# Reading a minibinder interface on NusA, one swap at a time

The target is a probable transcription termination protein, NusA, from an Altiarchaeales archaeon, and the sequence shown may cover just one domain.

Target sequence: MSRIKISADDLQLIKLFEKTTGARVKDCVHGEGAIGFIVAEGDMGLAIGKNGSKIKKVKDAMKSNIIVVEYSDNESNFLKNIFHPVPVKKLDLTMQDGKKSAKIQVAKKDRGKAIGEGGVKIKMARIIAERHHNIAEIILQTV

Starting binder, 64 residues: MIEGDSLEDIVEELYKAKNDEELEIQLFYLYGLLRRVKKMSVDEASDLAEEYAKKYEKIKKEEQ

Co-folded model of the target and the binder:
Amino acid sequence: MSRIKISADDLQLIKLFEKTTGARVKDCVHGEGAIGFIVAEGDMGLAIGKNGSKIKKVKDAMKSNIIVVEYSDNESNFLKNIFHPVPVKKLDLTMQDGKKSAKIQVAKKDRGKAIGEGGVKIKMARIIAERHHNIAEIILQTV
Amino acid sequence: MIEGDSLEDIVEELYKAKNDEELEIQLFYLYGLLRRVKKMSVDEASDLAEEYAKKYEKIKKEEQ
Repeated sequence: MSRIKISADDLQLIKLFEKTTGARVKDCVHGEGAIGFIVAEGDMGLAIGKNGSKIKKVKDAMKSNIIVVEYSDNESNFLKNIFHPVPVKKLDLTMQDGKKSAKIQVAKKDRGKAIGEGGVKIKMARIIAERHHNIAEIILQTV
Repeated sequence: MIEGDSLEDIVEELYKAKNDEELEIQLFYLYGLLRRVKKMSVDEASDLAEEYAKKYEKIKKEEQ
């Protein structure tokens, strides 16, 4: 049984996010250059709001870049959710020396979006994937 | 809440996006509606969102 530990400071951020958006938040993750919020399955629309009305309020309140990811118990769906709205063209999960490794293929034109400015997206993806599904490695490839 | 929004209304706003950031926001909101209201799977919602993103790109390319 895997349990996610959440600090007191992160609980305050979660409460603010939930109050602002109405979305249910399962986790808060700090990456280099962004704060990631893992929202319950089905709550992406609430987190974003029409025309981004809710996520803009969160960004203003936290004065930070915010990455929102929809939670899934399914490893493949969760990995796809991390990179949304960048389409994942192919995803291969393998076991490598006792560690899970994910190969994620995106279109060449989407590589930059999948990485994010300063690598912020791919760095966050690696933290979240390891934390929630014990995926030790993400290999980004183009097709 | 996604109440009162039709797919057509969300798509109309998506085509009004002026830059990649606005497009991303609209794609996320579209995805949320497809998942929660239309009960689409992750794959179904992602595929349909991608179709609209491609149409957006085609429209913006033709405007150049």

The site on the target includes the stretch from E41 to G52, the strand residue E70, and a run from N77 to K89 containing H84, P85 and P87. The binder meets it mainly with its second and third helices.

All structures and binding effects here are computed, and none has been measured. Each trial makes one swap in the working design, meaning the best binder so far, and is judged against it.

## Trial 1: L27M

Binder L27, in helix 2, rests against target P85. Does L27M weaken binding?

Prediction: Yes, it does. Methionine still reaches P85, so the contacts leave the loss unexplained. Branched leucine may fit the proline ring better than a flexible chain. L27 stays.

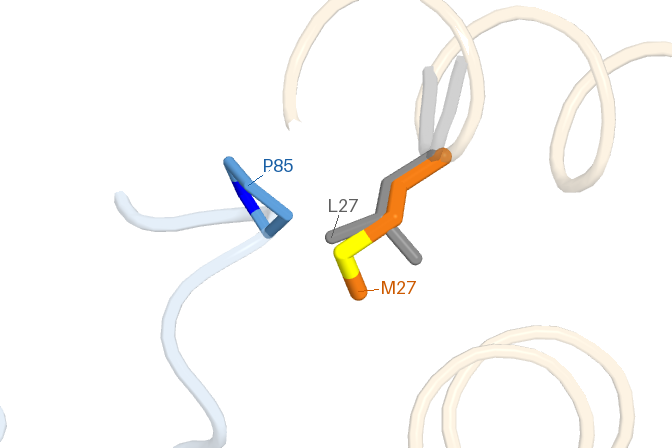
L27M beside target P85, with the old side chain gray, the new one orange and target residues blue. Dashes in these pictures mark polar contacts in a single prediction; the text follows the consensus of the predictions, so the two can differ.

## Trial 2: E50M

Binder E50, in helix 3, packs against target P87 and forms a salt bridge with K89. True or false: E50M would cost the binder some of its binding.

Prediction: True, and the loss is large. Methionine keeps the P87 contact but cannot pair with K89. Although other contacts shift too, the missing negative charge is the likeliest cause. E50 stays.

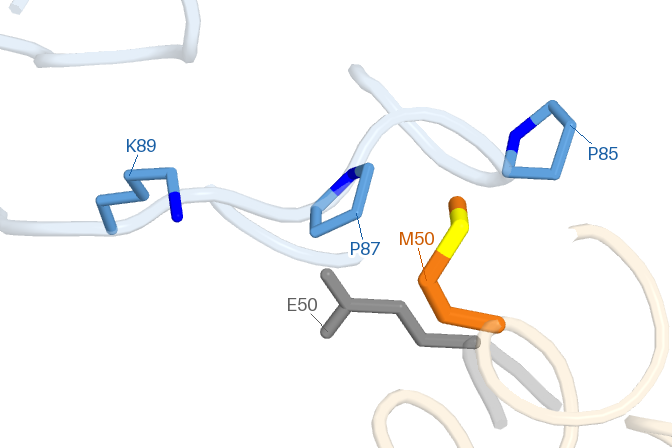
E50M with target P85, P87 and K89.

## Trial 3: S46Y

Binder S46, in helix 3, only grazes target H84. Could S46Y weaken the interaction?

Prediction: Yes, it likely does. Tyrosine lies against target K80 and H84 and hydrogen-bonds to the backbone of K80, N81 and H84. That looks like a richer interface, but the ring may be too bulky for the helix to sit comfortably. Serine is kept.

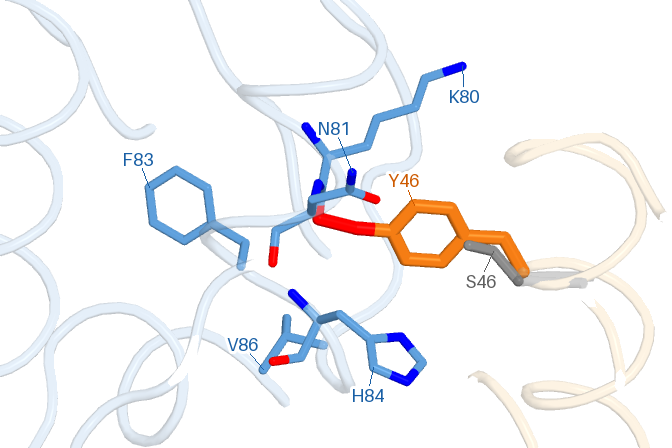
S46Y among target K80, N81, F83, H84 and V86.

## Trial 4: R36L

Binder R36, in helix 2, forms a salt bridge with target D43 and a hydrogen bond to the backbone of G42, while sitting near the positive R24. What does R36L do to affinity?

Prediction: It lowers it. Leucine merely brushes target G42. Arginine's polar contacts appear to be worth more than any relief from R24's repulsion, so R36 remains.

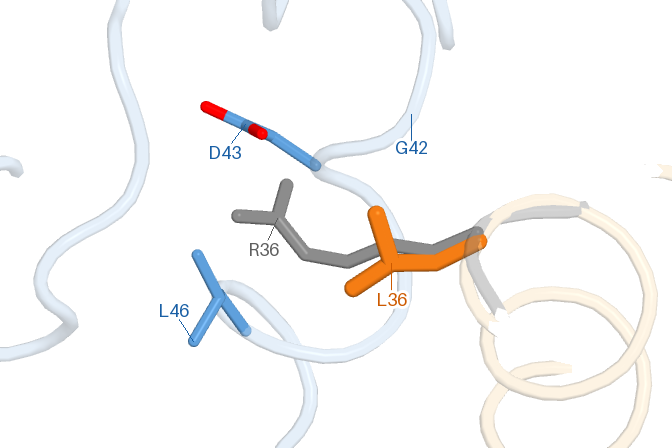
R36L with target G42, D43 and L46.

## Trial 5: E62K

Binder E62, near the end of helix 3, has no lasting contact with the target. Does E62K impair binding?

Prediction: No, binding is left about intact. Lysine also stays clear of the target, which probably explains why reversing the charge matters so little. The swap is not adopted.

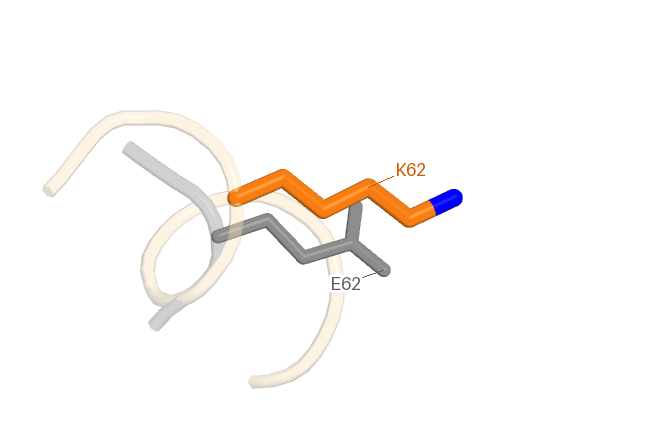
E62K, with no target residue near enough to draw.

## Trial 6: E13Y

Binder E13, in helix 1, lightly touches target N51. Should we worry that E13Y might hurt binding?

Prediction: Yes, binding worsens sharply. Tyrosine packs against target K50 and N51, while binder I25 loses its packing on N51 and binder Y29 picks up target I48. The large ring may disturb how the binder settles against this loop. E13 stays.

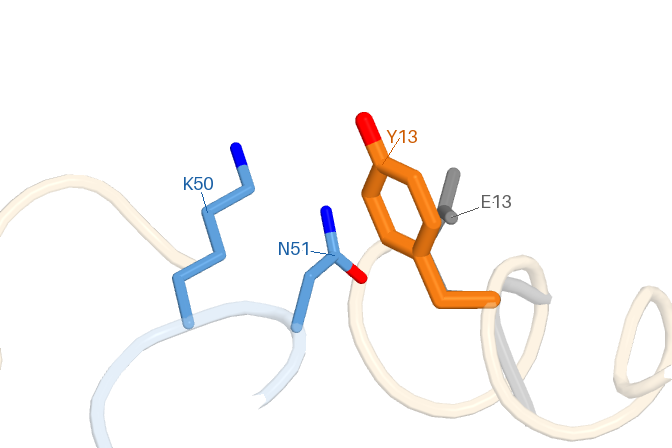
E13Y next to target K50 and N51.

## Trial 7: F28L

Binder F28, in helix 2, sits against target M44, I48, H84 and P85. Does F28L weaken binding?

Prediction: No, it strengthens it greatly. Leucine gives up M44 but holds I48, H84 and P85. Nearby, binder Y29 gains packing on target I48, and binder Y31 and S46 hydrogen-bond to H84, although I25 loosens from target N51.

The smaller hydrophobic side chain plausibly lets its neighbors seat better. F28L joins the working design.

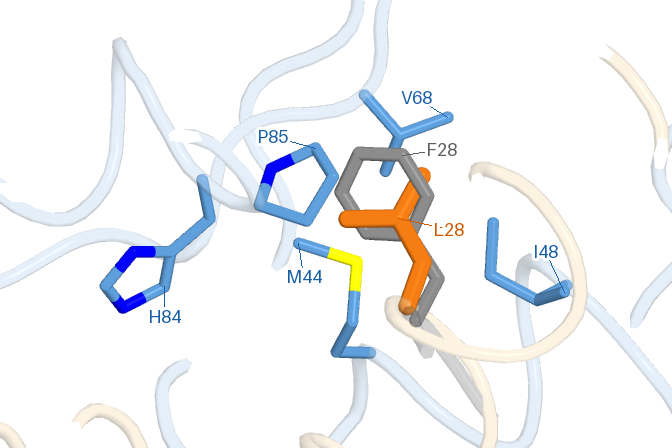
F28L among target M44, I48, V68, H84 and P85.

## Trial 8: D43N

The binder's own D43, in helix 3, forms a salt bridge with target K80. True or false: D43N would cost some binding.

Prediction: False; binding is largely retained. Asparagine hydrogen-bonds to the same lysine, suggesting that a neutral polar partner is enough here. With no clear gain, aspartate stays.

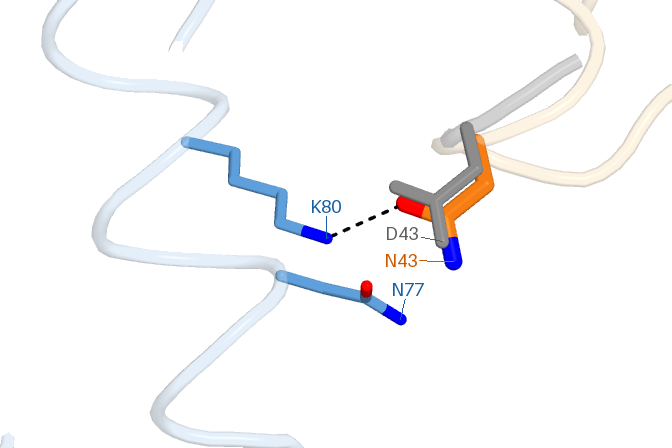
Binder D43N with target N77 and K80.

## Trial 9: I25E

In the working design, I25 of helix 2 only skims target I48, N51, G52 and K56. Could I25E weaken the interaction?

Prediction: Yes, it likely does. Glutamate packs against target G52 and I55 and forms salt bridges with K56 and K59. Those pairings may not repay the cost of pulling a charge partly out of water beside a hydrophobic surface. I25 is kept.

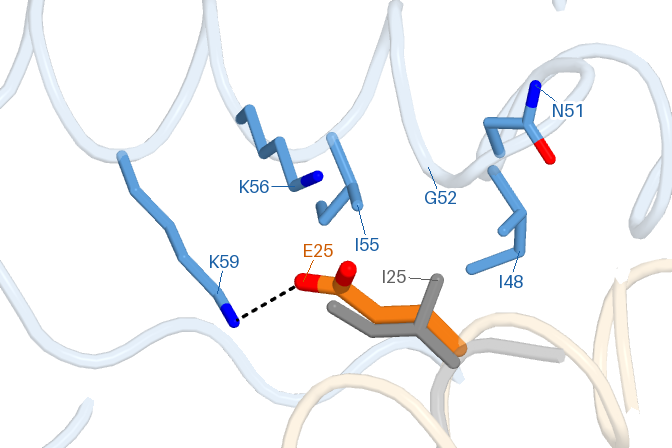
I25E with target I48, N51, G52, I55, K56 and K59.

## Trial 10: D5E

Binder D5, in the opening loop, leans on target K50 and forms a salt bridge with it. What does D5E do to affinity?

Prediction: It leaves it about unchanged. Glutamate makes the same contacts, and the flexible lysine can presumably accommodate either length of acid. D5 remains.

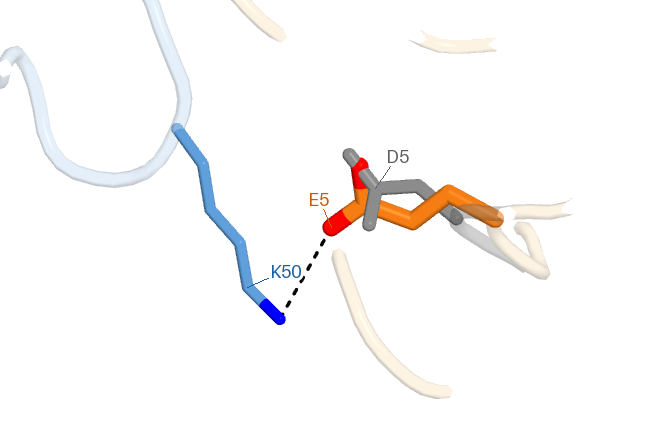
D5E beside target K50.

## Trial 11: I25W

Back at binder position 25, isoleucine is in light contact with target I48, N51, G52 and K56. Does I25W impair binding?

Prediction: Yes, binding is impaired. Tryptophan packs against target I48, G52 and I55, and binder Q26 gains a hydrogen bond to the backbone of N51. Both glutamate and tryptophan engage more of the target yet fare worse, so this spot may prefer a compact, nonpolar residue. I25 stays.

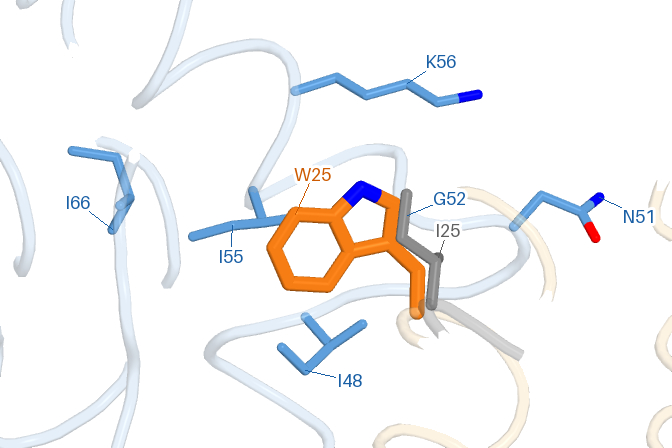
I25W with target I48, N51, G52, I55, K56 and I66.

## Trial 12: R35M

Binder R35, in helix 2, forms salt bridges with target E41 and E70. Is R35M a reason to worry about binding?

Prediction: No, it seems to leave binding alone. Methionine hardly reaches E70, and hydrogen bonds from binder Y31 to target E70 and from binder S46 to target H84 also disappear. The contacts do not explain this tolerance, though salt bridges exposed to water often contribute little. R35 is kept.

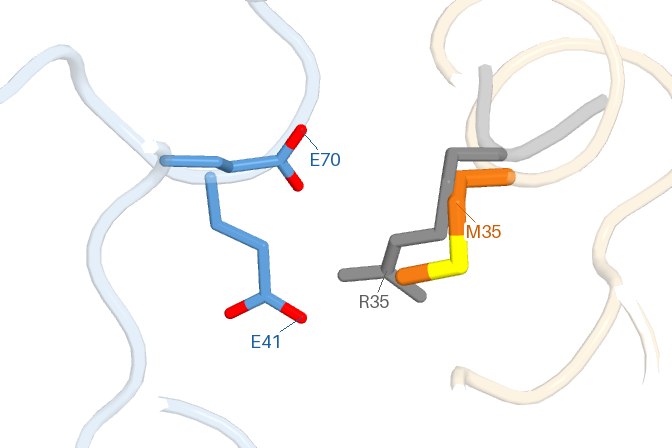
R35M with target E41 and E70.

## Trial 13: E13L

Binder E13 still makes only glancing contact with target N51. Does E13L weaken binding?

Prediction: No, binding looks unaffected. Leucine packs against target K50 and N51, as tyrosine did. That points to the ring's size or shape, more than the lost charge, as tyrosine's problem, although that trial came before F28L. E13 remains.

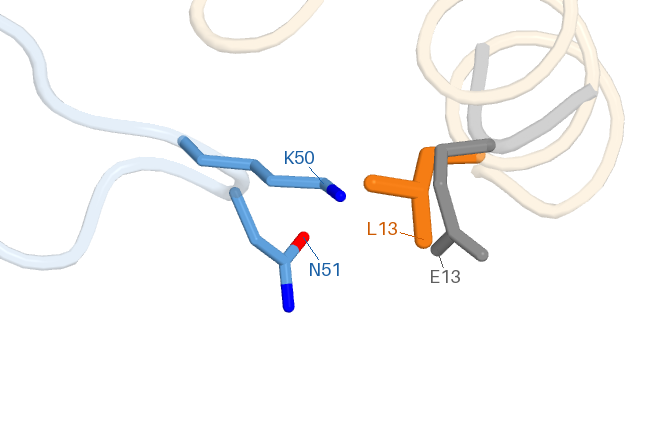
E13L next to target K50 and N51.

## Trial 14: L33F

Binder L33 lies in helix 2 and makes no steady contact with the target. True or false: L33F would cost some binding.

Prediction: False; it gains binding. Phenylalanine does not engage the target either, so the contacts offer no explanation. It may improve the binder's internal packing and steady the helix that faces the target. L33F enters the working design.

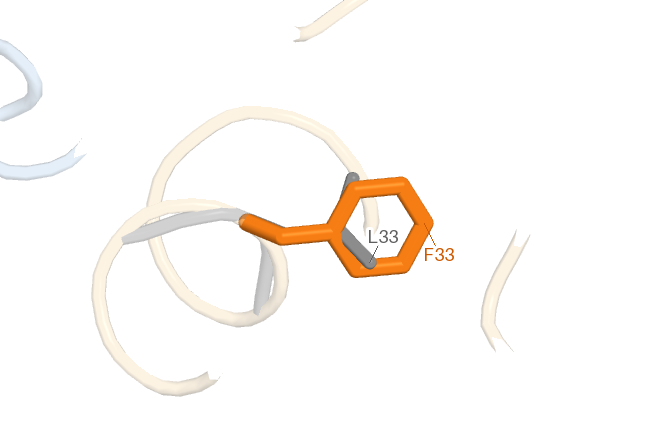
L33F, with no target residue near enough to draw.

## Trial 15: L48K

Binder L48, in helix 3, has no persistent partner on the target. Could L48K weaken the interaction?

Prediction: Unlikely; it should stay similar. Lysine finds no partner either, and the position may be exposed enough to accept a charge. The working design keeps L48.

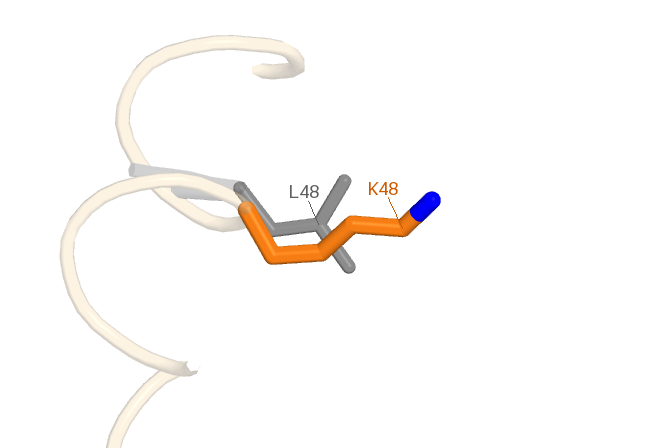
L48K, with no target residue close enough to show.

## Trial 16: R36D

Binder R36 still pairs with target D43 and bonds to the G42 backbone, close to R24. What does R36D do to affinity?

Prediction: It lowers it. Aspartate packs against target G42 and D43 and hydrogen-bonds to the backbone of M44 and G45. However, it loses the salt bridge and brings a negative charge near target E70. Together with R36L, this suggests that the acidic patch favors a long, positive side chain. R36 stays.

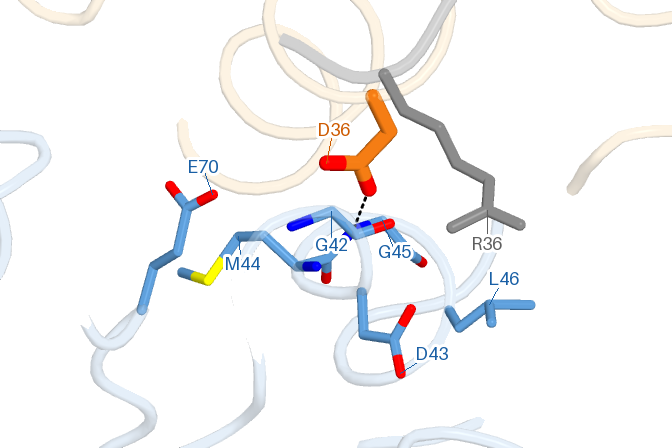
R36D with target G42, D43, M44, G45, L46 and E70.

## Trial 17: L28Y

Binder L28 nestles against target I48, H84 and P85. Does L28Y impair binding?

Prediction: Yes, binding is impaired. Tyrosine keeps those contacts, reaches target M44, and hydrogen-bonds to K121 and the H84 backbone. Meanwhile, binder E21 loses a salt bridge with target K59. Both phenylalanine and tyrosine trail leucine here, suggesting that an aromatic ring crowds the pocket. L28 is kept.

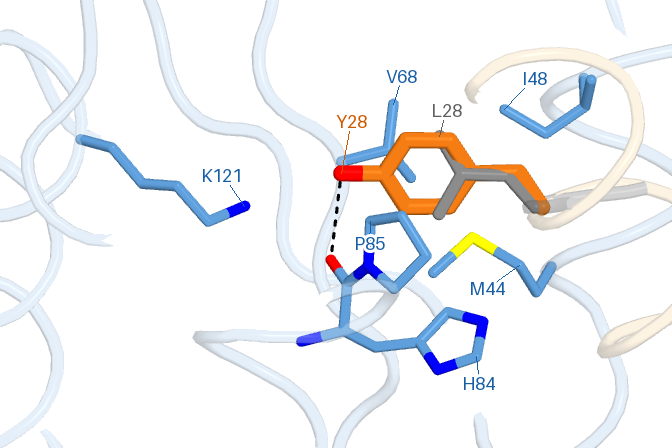
L28Y among target M44, I48, V68, H84, P85 and K121.

## Trial 18: I10V

Binder I10, in helix 1, makes no regular contact with the target. Should we worry about what I10V does to binding?

Prediction: No, it seems to leave binding alone. Valine also stays off the target, and trimming one methyl group is apparently tolerated. Binder E13 gains a hydrogen bond to target N51, without a clear benefit. I10 remains.

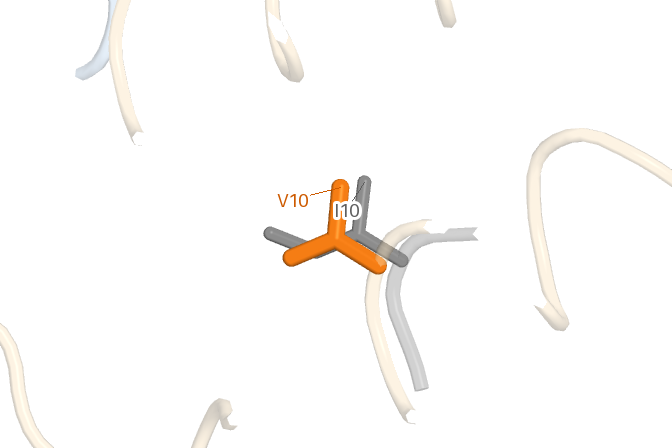
I10V, with no target residue close enough to show.

## The final design

The best design carries F28L/L33F. It is predicted to bind far better than the starting binder, and its interface is modelled with confidence.

Final sequence: MIEGDSLEDIVEELYKAKNDEELEIQLLYLYGFLRRVKKMSVDEASDLAEEYAKKYEKIKKEEQ

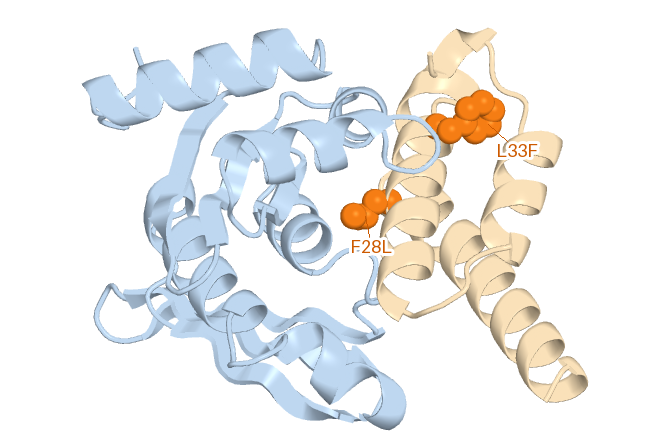
The final complex, with the target pale blue, the binder pale orange and the side chains changed from the start as orange spheres.

## What this target wants from a binder

At the center, the predictions favor medium-sized, branched hydrophobic side chains. Binder L28 fits against target I48, H84 and P85, with L27 also on P85. Binder Y29 covers target G45, I48, G49 and K50, while Y31 lies against H84 and hydrogen-bonds to E70 and N81. Neither tyrosine was varied, so their importance is inferred from contacts alone.

Around that center, the predictions favor an acid at binder position 50, facing target K89, and arginine at 36, facing target D43. Other charges look more negotiable: binder position 43 accepts asparagine, 35 accepts methionine, and 5 takes either acid. Away from the interface, phenylalanine at 33 is preferred to leucine, perhaps because it supports the fold.

The predictions argue against aromatic rings at binder positions 13, 25, 28 and 46, glutamate at 25, methionine at 27 or 50, and leucine or aspartate at 36. Several of those swaps add contacts and still lower predicted binding, so on this surface a well-sized side chain appears to count for more than one that touches more of the target.